# Engineering a nanobody against a DUF1905 protein

The target is a DUF1905 domain-containing protein from Nocardioides.

Target sequence: MESAAAGGEPDGGGTWEFEAEPWPYETGSWVFVTLPEDVDEEVRLLSGPRRGFGSVRVEVSCGSSTWSTSVFPSADGFVLPLKAAVRRAELLEVGSPARFTLRLL

Starting nanobody, numbered sequentially along the chain: QVQLQESGGGLVQAGGSLRLSCAASGSISSIITSGWYRQAPGKEREFVAAIIIRGVLNYADSVKGRFTISRDNAKNTVYLQMNSLKPEDTAVYYCAVILVSRIDRPYWGQGTQVTVSS

Co-folded model of the target and the binder:
Amino acid sequence: MESAAAGGEPDGGGTWEFEAEPWPYETGSWVFVTLPEDVDEEVRLLSGPRRGFGSVRVEVSCGSSTWSTSVFPSADGFVLPLKAAVRRAELLEVGSPARFTLRLL
Amino acid sequence: QVQLQESGGGLVQAGGSLRLSCAASGSISSIITSGWYRQAPGKEREFVAAIIIRGVLNYADSVKGRFTISRDNAKNTVYLQMNSLKPEDTAVYYCAVILVSRIDRPYWGQGTQVTVSS
Repeated sequence: MESAAAGGEPDGGGTWEFEAEPWPYETGSWVFVTLPEDVDEEVRLLSGPRRGFGSVRVEVSCGSSTWSTSVFPSADGFVLPLKAAVRRAELLEVGSPARFTLRLL
Repeated sequence: QVQLQESGGGLVQAGGSLRLSCAASGSISSIITSGWYRQAPGKEREFVAAIIIRGVLNYADSVKGRFTISRDNAKNTVYLQMNSLKPEDTAVYYCAVILVSRIDRPYWGQGTQVTVSS
């Protein structure tokens, strides 16, 4: 099986596979991952100029979960919110790296 | 349930200033993104300015250098300081927020009218 760990294969919608470590959002029980620099740069290139809130619509897979959401710009790159239901289903924990597949919508 | 209340709109001469406010109330979780859109008669709603996670600011090109977005976290209020107003800034201005608890769709305010006369 061909490895895609360093970055996904670009296509008409862009798809990436990466590892990232969940971190907690300051004011609540919400948790995010930050896209690795190489994935962040490619998402910026393929999603075009920043418009509106600057978020980019994506489909995300982790383990057996697949869901639609947005990645949001931050000082450290795009951040991906992790819903509580997904965190419970996939046993995602702050500080424990997990593998994600992200596709532009 | 979240409610957004805009205020500060009105009639102003070209070159003048207005400060819009948008107060959020109800079951407020953390706000991940807040900002302003506007809609002129006969046009689609267009982006004006946003504050994104941890203070990343984004402005439409047409307002850069003239408008400033800011936020008071203690009051759950976002502001739009509008300087050097032009007749083309005339529109209904809408506050929008994305809460961590509902990322898929913004909450929208009712809108406040801004009219800039020459």

Every structure and outcome here is a computed prediction, and none comes from a laboratory measurement.

## 1. I52->M and S101->V

The starting nanobody is the first reference. In this binder, I52 of CDR2 rests against target P73, while S101 of CDR3 only grazes target W30. Our calculations indicate that I52->M with S101->V is neutral toward complex formation, so neither swap is kept.

M52 meets target F53 instead of P73, and V101 settles against target W30. Binder I32 gains target Y25, but binder N58 loses its hydrogen bond to the backbone of target G52. Gains and losses may cancel.

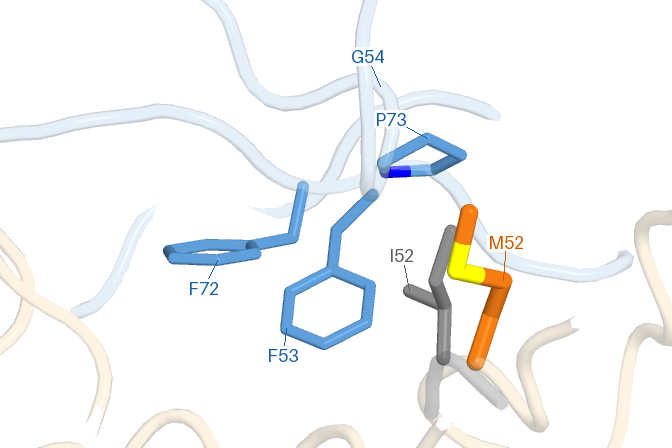
I52->M, with the old side chain in gray, the new in orange, and target F53, G54, F72 and P73 in blue. Dashes in these pictures mark polar contacts in a single prediction; the text follows the consensus of the predictions, so the two can differ.

## 2. V56->Y

Binder V56, in CDR2, touches target S74. The V56->Y swap is predicted to help, and this mutant becomes the reference.

Tyrosine covers target P73 as well as S74, and an aromatic ring against proline is a plausible source of the gain. Binder Y37 also reaches target G52 and hydrogen bonds to the backbone of target F53, although binder N58 loses its bond to target G52.

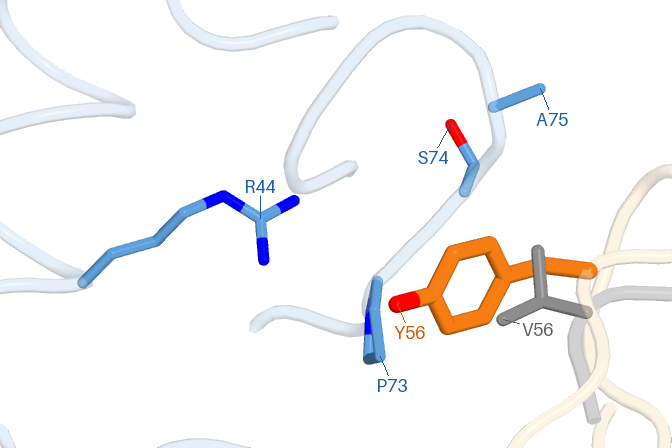
V56->Y beside target P73, S74 and A75.

## 3. I31->L

Binder I31, in CDR1, makes only glancing contact with target Y25. Our model suggests that I31->L does not affect recognition of the target, and the reference stands.

Leucine finds no lasting contact. The position probably lies too near the edge of the interface for this change of shape to matter.

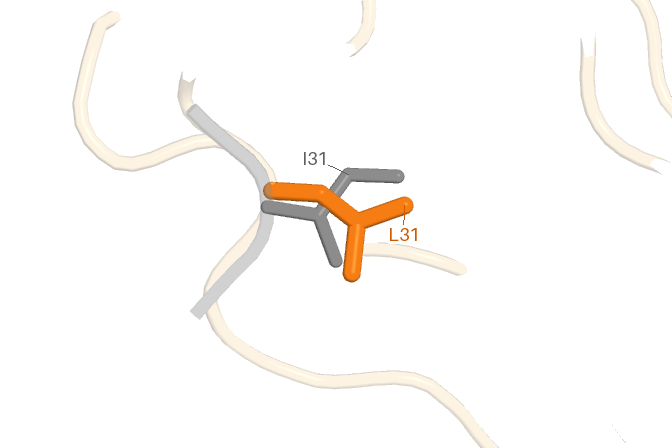
I31->L, with no target residue near enough to show.

## 4. I53->L and I103->L

Binder I53, in CDR2, lies against target Y25, F32 and V79, while I103, in CDR3, meets target T69, S70, F72 and P81. Our calculations indicate that I53->L with I103->L neither favors nor disfavors the complex, so both isoleucines stay.

L53 keeps the same partners, but L103 retains only target F72. Binder N58 regains its hydrogen bond as binder Y37 loses its own. Some of the contacts at position 103 appear dispensable.

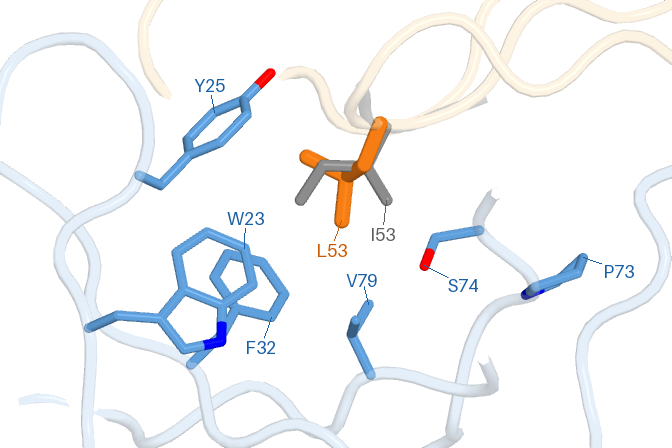
I53->L among target W23, Y25, F32 and V79.

## 5. Y56->G and N58->R

Binder Y56 covers target P73 and S74, and its CDR2 neighbor N58 brushes target R50 and G52. In the prediction, Y56->G with N58->R seems to make little difference, and the reference is unchanged.

Glycine gives up the ring's contacts, while R58 hydrogen bonds to the backbone of target G52 and F53, and binder I52 reaches target S74. A useful arginine may be offsetting the loss of a useful tyrosine.

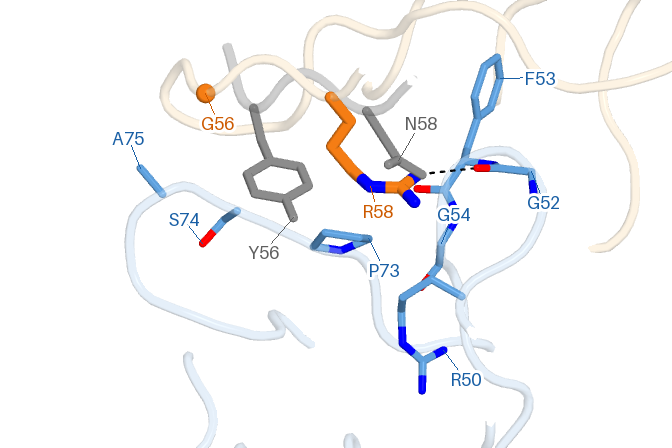
Y56->G and N58->R with target G52, F53, P73 and S74.

## 6. S30->N and I103->V

Binder S30, in CDR1, touches target W30, and binder I103 meets target T69, S70, F72 and P81. Our model suggests that S30->N with I103->V enhances recognition of the target, so both swaps enter the reference.

N30 hydrogen bonds to target W30. The smaller V103 keeps its partners except target P81, which binder V100 takes over, while binder I53 loses target V79. Either the hydrogen bond or an easier fit of CDR3 could explain the gain.

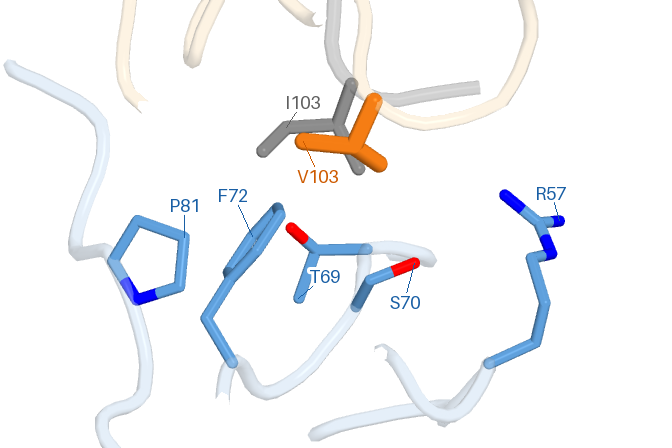
I103->V beside target T69, S70, F72 and P81.

## 7. S29->Y

Binder S29, in CDR1, skims target Y25 and T27. Our calculations indicate that S29->Y is neutral toward complex formation, and serine stays.

Despite its size, tyrosine only grazes target W30. Extra bulk presumably adds little where it is not buried against the target.

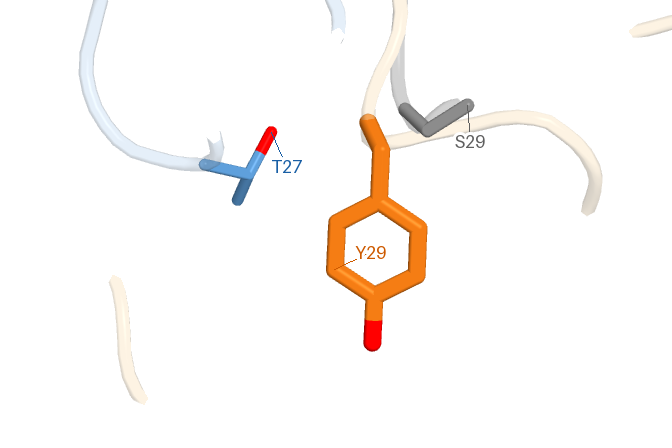
S29->Y near target T27.

## 8. I53->L and Y56->R

Binder I53 rests on target Y25 and F32, and binder Y56 on target P73 and S74. Combining I53->L with Y56->R is predicted to hurt badly, and the mutant is dropped.

No reliable placement on the target emerges, so contacts cannot explain the result. Since L53 is tolerated in mutant 4, suspicion falls on the flexible, charged arginine, although its effect is not isolated.

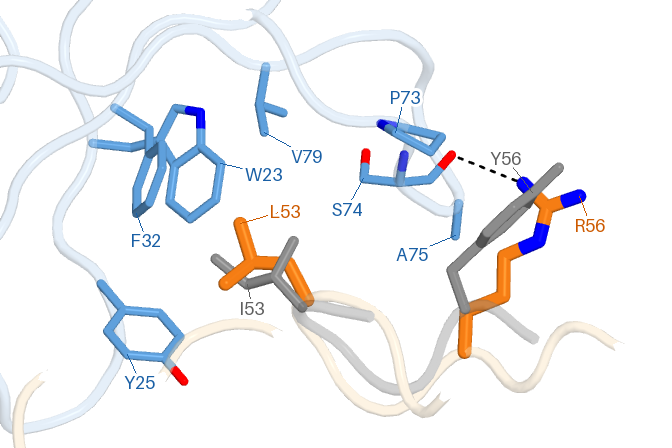
I53->L and Y56->R with target Y25, F32, P73 and S74.

## 9. T33->V and N58->R

Binder T33, in CDR1, touches target F53, while binder N58 hardly reaches target G52. Our model suggests that T33->V with N58->R greatly enhances recognition of the target. This mutant becomes the reference.

V33 contacts both target F53 and F72, offering these nonpolar rings a methyl in place of a hydroxyl. R58 hydrogen bonds to the backbone of target G52 and F53 and lies along F53 and G54; a glycine-rich loop leaves its backbone accessible to such a long donor. Binder P106 also meets target F53. Both swaps plausibly contribute, but their shares are unknown.

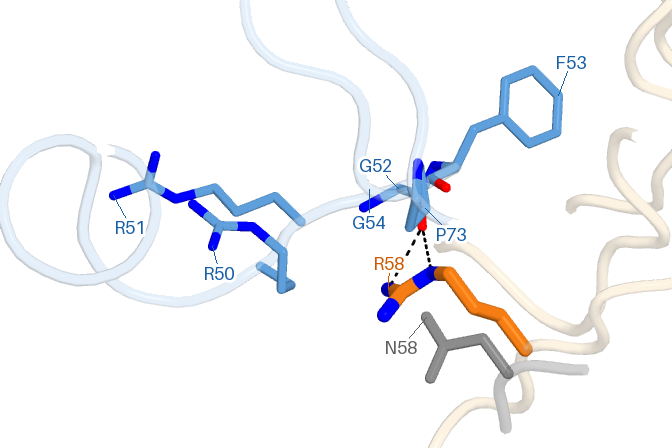
N58->R beside target R50, G52, F53 and G54.

## 10. A50->F and I98->H

Binder A50, in CDR2, touches target F53, and I98, in CDR3, spans target F53 and F72. Our calculations indicate that A50->F with I98->H strongly disfavors complex formation, so the reference stands.

Both new residues touch target F53, but binder framework residues Y37 and F47 lose it, and H98 misses target F72. The added ring may crowd the pocket around target F53, while polar histidine may replace isoleucine poorly.

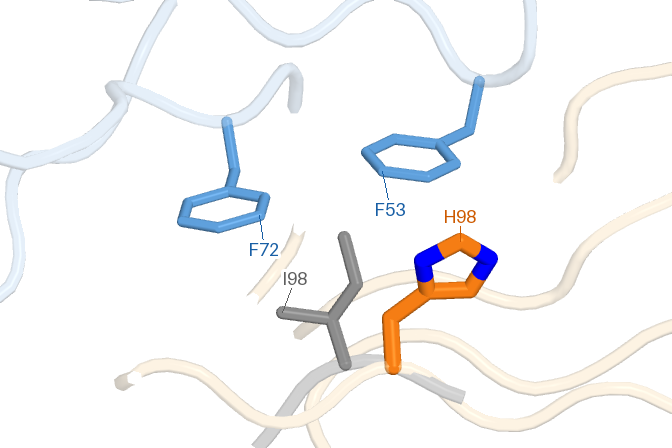
I98->H beside target F53 and F72.

## 11. I52->N and I53->F

Binder I52 contacts target P73, and binder I53 contacts target Y25 and F32. Together, I52->N and I53->F seem to do nothing overall in the prediction, and neither is carried forward.

N52 hydrogen bonds to target S74 and the backbone of P73. Binder F53 meets target Y25, W30 and F32, with a backbone hydrogen bond to Y25. However, binder R54 loses its salt bridge to target D76 and binder R58 loses its packing, which may cancel the gains.

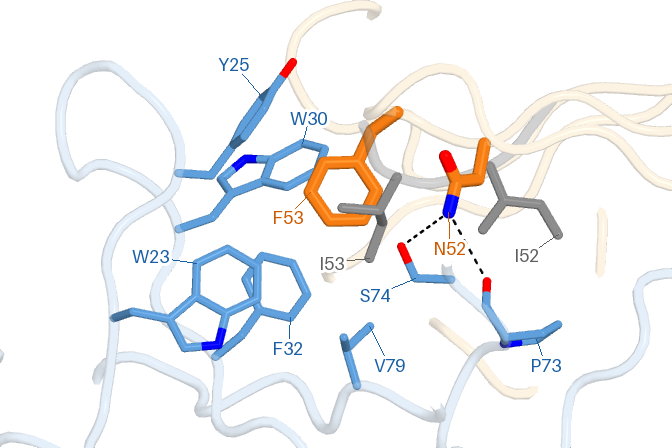
I52->N and I53->F with target Y25, W30, F32, P73 and S74.

## 12. I53->E and Y56->H

Binder I53 sits against target Y25 and F32, while binder Y56 covers target P73, S74 and A75. Our model suggests that I53->E with Y56->H severely hinders recognition, and both swaps are discarded.

E53 loses target F32 and brings its negative charge near target E26, while H56 loses target A75. Charge repulsion beside an aromatic patch is a likely cause, though histidine may share the blame.

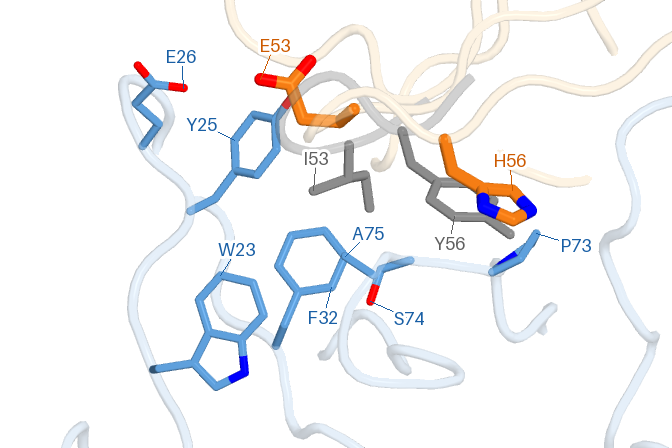
I53->E and Y56->H with target Y25, E26, F32, P73 and A75.

## 13. R58->N and V103->P

Binder R58 holds the target loop from G52 to G54, and binder V103 touches target T69 and F72. Our calculations indicate that R58->N with V103->P strongly disfavors the complex, so the reference is retained.

The short asparagine loses the backbone hydrogen bonds and only brushes target F53. P103 keeps valine's partners, which points toward position 58, although proline could also strain CDR3.

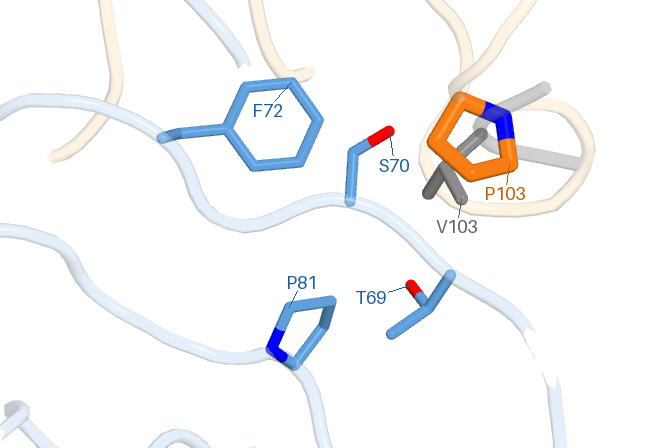
V103->P beside target T69, S70, F72 and P81.

## 14. R54->W and Y56->M

Binder R54, in CDR2, touches target W23 and forms a salt bridge with target D76, while binder Y56 covers target P73 through A75. R54->W with Y56->M is predicted to change little, and neither swap is kept.

W54 spreads across target Y25, F32, F72, P73, S74 and V79 and hydrogen bonds to the P73 backbone. Yet the salt bridge disappears, M56 misses target A75, and binder I53 loses target F32. The new contacts appear merely to replace old ones.

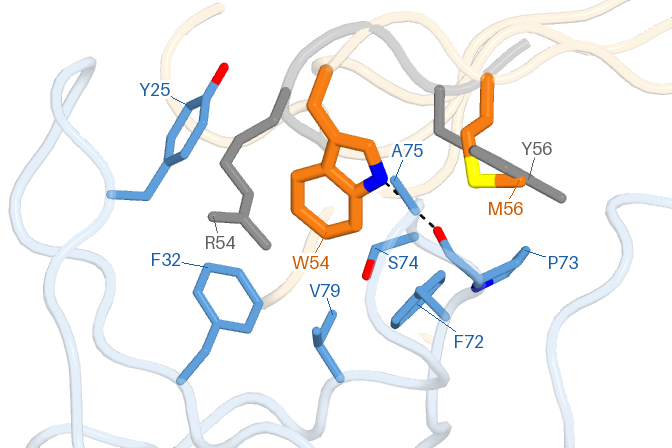
R54->W and Y56->M with target Y25, F32, F72, P73 and S74.

## 15. I53->L and I98->P

Binder I53 meets target Y25 and F32, and binder I98 bridges target F53 and F72. Our model suggests that I53->L with I98->P hinders recognition, so the reference stands.

L53 adds target V79, but P98 loses target F72, and binder F47 and P106 lose target F53. Given the earlier tolerance of L53, proline is the likelier culprit, with its shorter reach and constrained backbone.

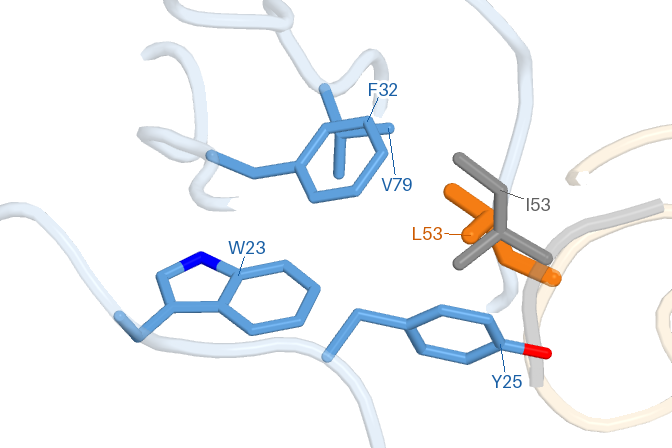
I53->L beside target W23, Y25, F32 and V79.

## 16. I98->W and V103->W

Binder I98 touches target F53 and F72, and binder V103 touches target T69 and F72. Our calculations indicate that I98->W with V103->W strongly disfavors complex formation, and the mutant is set aside.

W103 adds target S70, but W98 loses target F72. Binder R58 loses much of its hold on the loop and approaches the like charge of target R50. The large rings probably disturb a fit suited to smaller side chains.

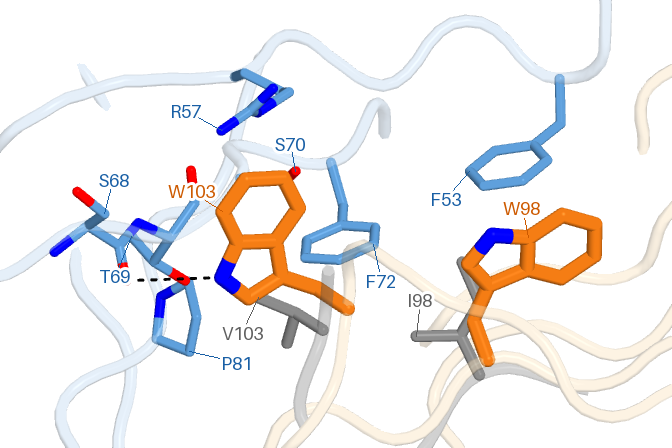
I98->W and V103->W with target F53, T69, S70 and F72.

## 17. S29->G and R58->N

Binder S29 grazes target W30, while binder R58 hydrogen bonds to the backbone of target G52 and F53. In the prediction, S29->G with R58->N seems to hurt, so neither swap is kept.

G29 has no stable contact, and N58 only skims the loop. Since position 29 contributes little contact, losing arginine is the likelier cause, consistent with mutant 13.

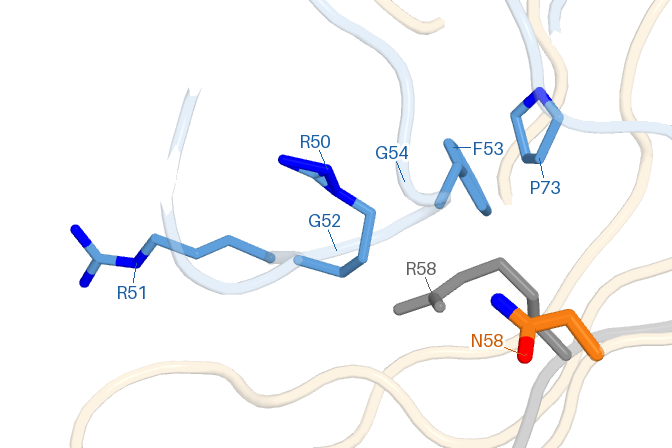
R58->N beside target G52, F53 and G54.

## 18. N30->M and A96->W

Binder N30 now rests against target W30, and A96, in CDR3, lightly touches target F53. Our model suggests that N30->M with A96->W hinders recognition, and the reference is unchanged.

M30 still meets target W30. W96 presses against target F53, but binder Y37 and A50 lose that ring, and binder R58 loses its bond to target G52. Crowding of the pocket seems likely, though methionine's effect cannot be separated.

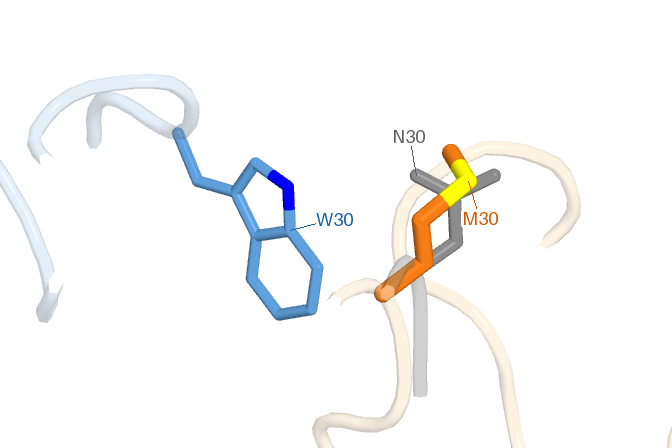
N30->M beside target W30.

## 19. I53->F and P106->L

Binder I53 contacts target Y25 and F32, and P106, in CDR3, contacts target F53. Our calculations indicate that I53->F with P106->L favors complex formation, and this mutant becomes the reference.

Binder F53 adds target W30 and V79, L106 maintains contact with target F53, and binder I32 gains target F32. Phenylalanine may fill the aromatic patch better, this time with the neighboring salt bridge intact. It brings no net gain in mutant 11, however, so leucine may matter as well.

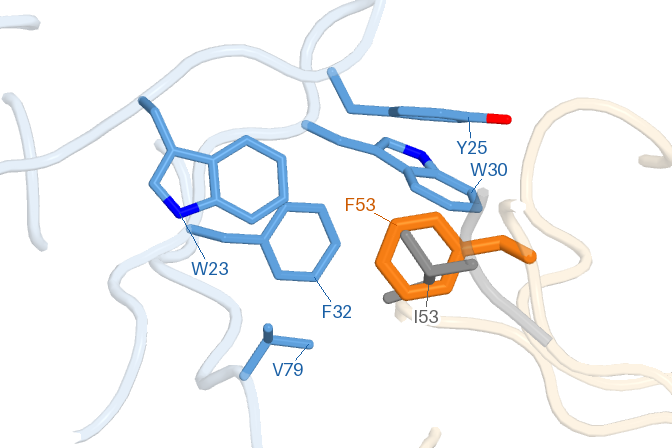
I53->F among target W23, Y25, W30, F32 and V79.

## What the target wants from a binder

Mutant 19 is the best design overall, predicted to be far better than the start and to form a confidently modelled interface. It carries S30->N, T33->V, I53->F, V56->Y, N58->R, I103->V and P106->L.

Final sequence: QVQLQESGGGLVQAGGSLRLSCAASGSISNIIVSGWYRQAPGKEREFVAAIIFRGYLRYADSVKGRFTISRDNAKNTVYLQMNSLKPEDTAVYYCAVILVSRVDRLYWGQGTQVTVSS

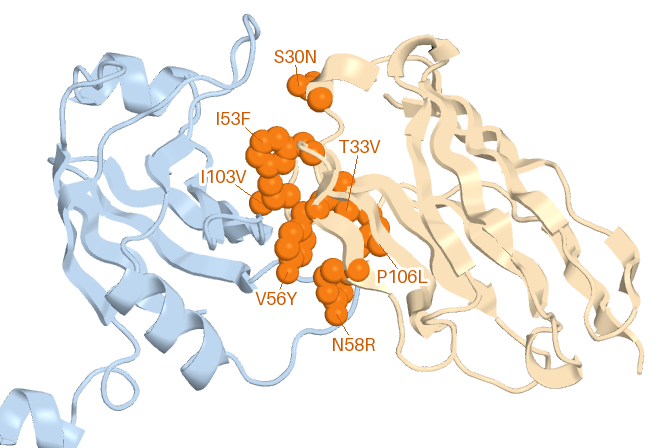
The final complex, with the target in pale blue, the binder in pale orange, and side chains that differ from the start as orange spheres.

The predictions favor a nonpolar pocket around target F53, built from binder V33, Y37, F47, A50, A96, I98 and L106. Within it, they favor small residues at 50 and 96 and branched aliphatic ones at 33 and 98, which join binder V103 against target F72. At the rim, they favor arginine at 58 to hydrogen bond with the target loop's backbone.

Elsewhere they favor a hydrophobic binder residue at 53 against target Y25 and F32, and tyrosine at 56 over target P73. Binder R54 pairs with target D76, though a mutant with tryptophan there fares similarly, and the swaps tried at 29 and 31 offer no gain.

The predictions argue against bulky rings at binder positions 50, 96 and 98, proline at 98, negative charge at 53, arginine at 56 and a return to asparagine at 58. Each of these warnings is inferred from paired swaps.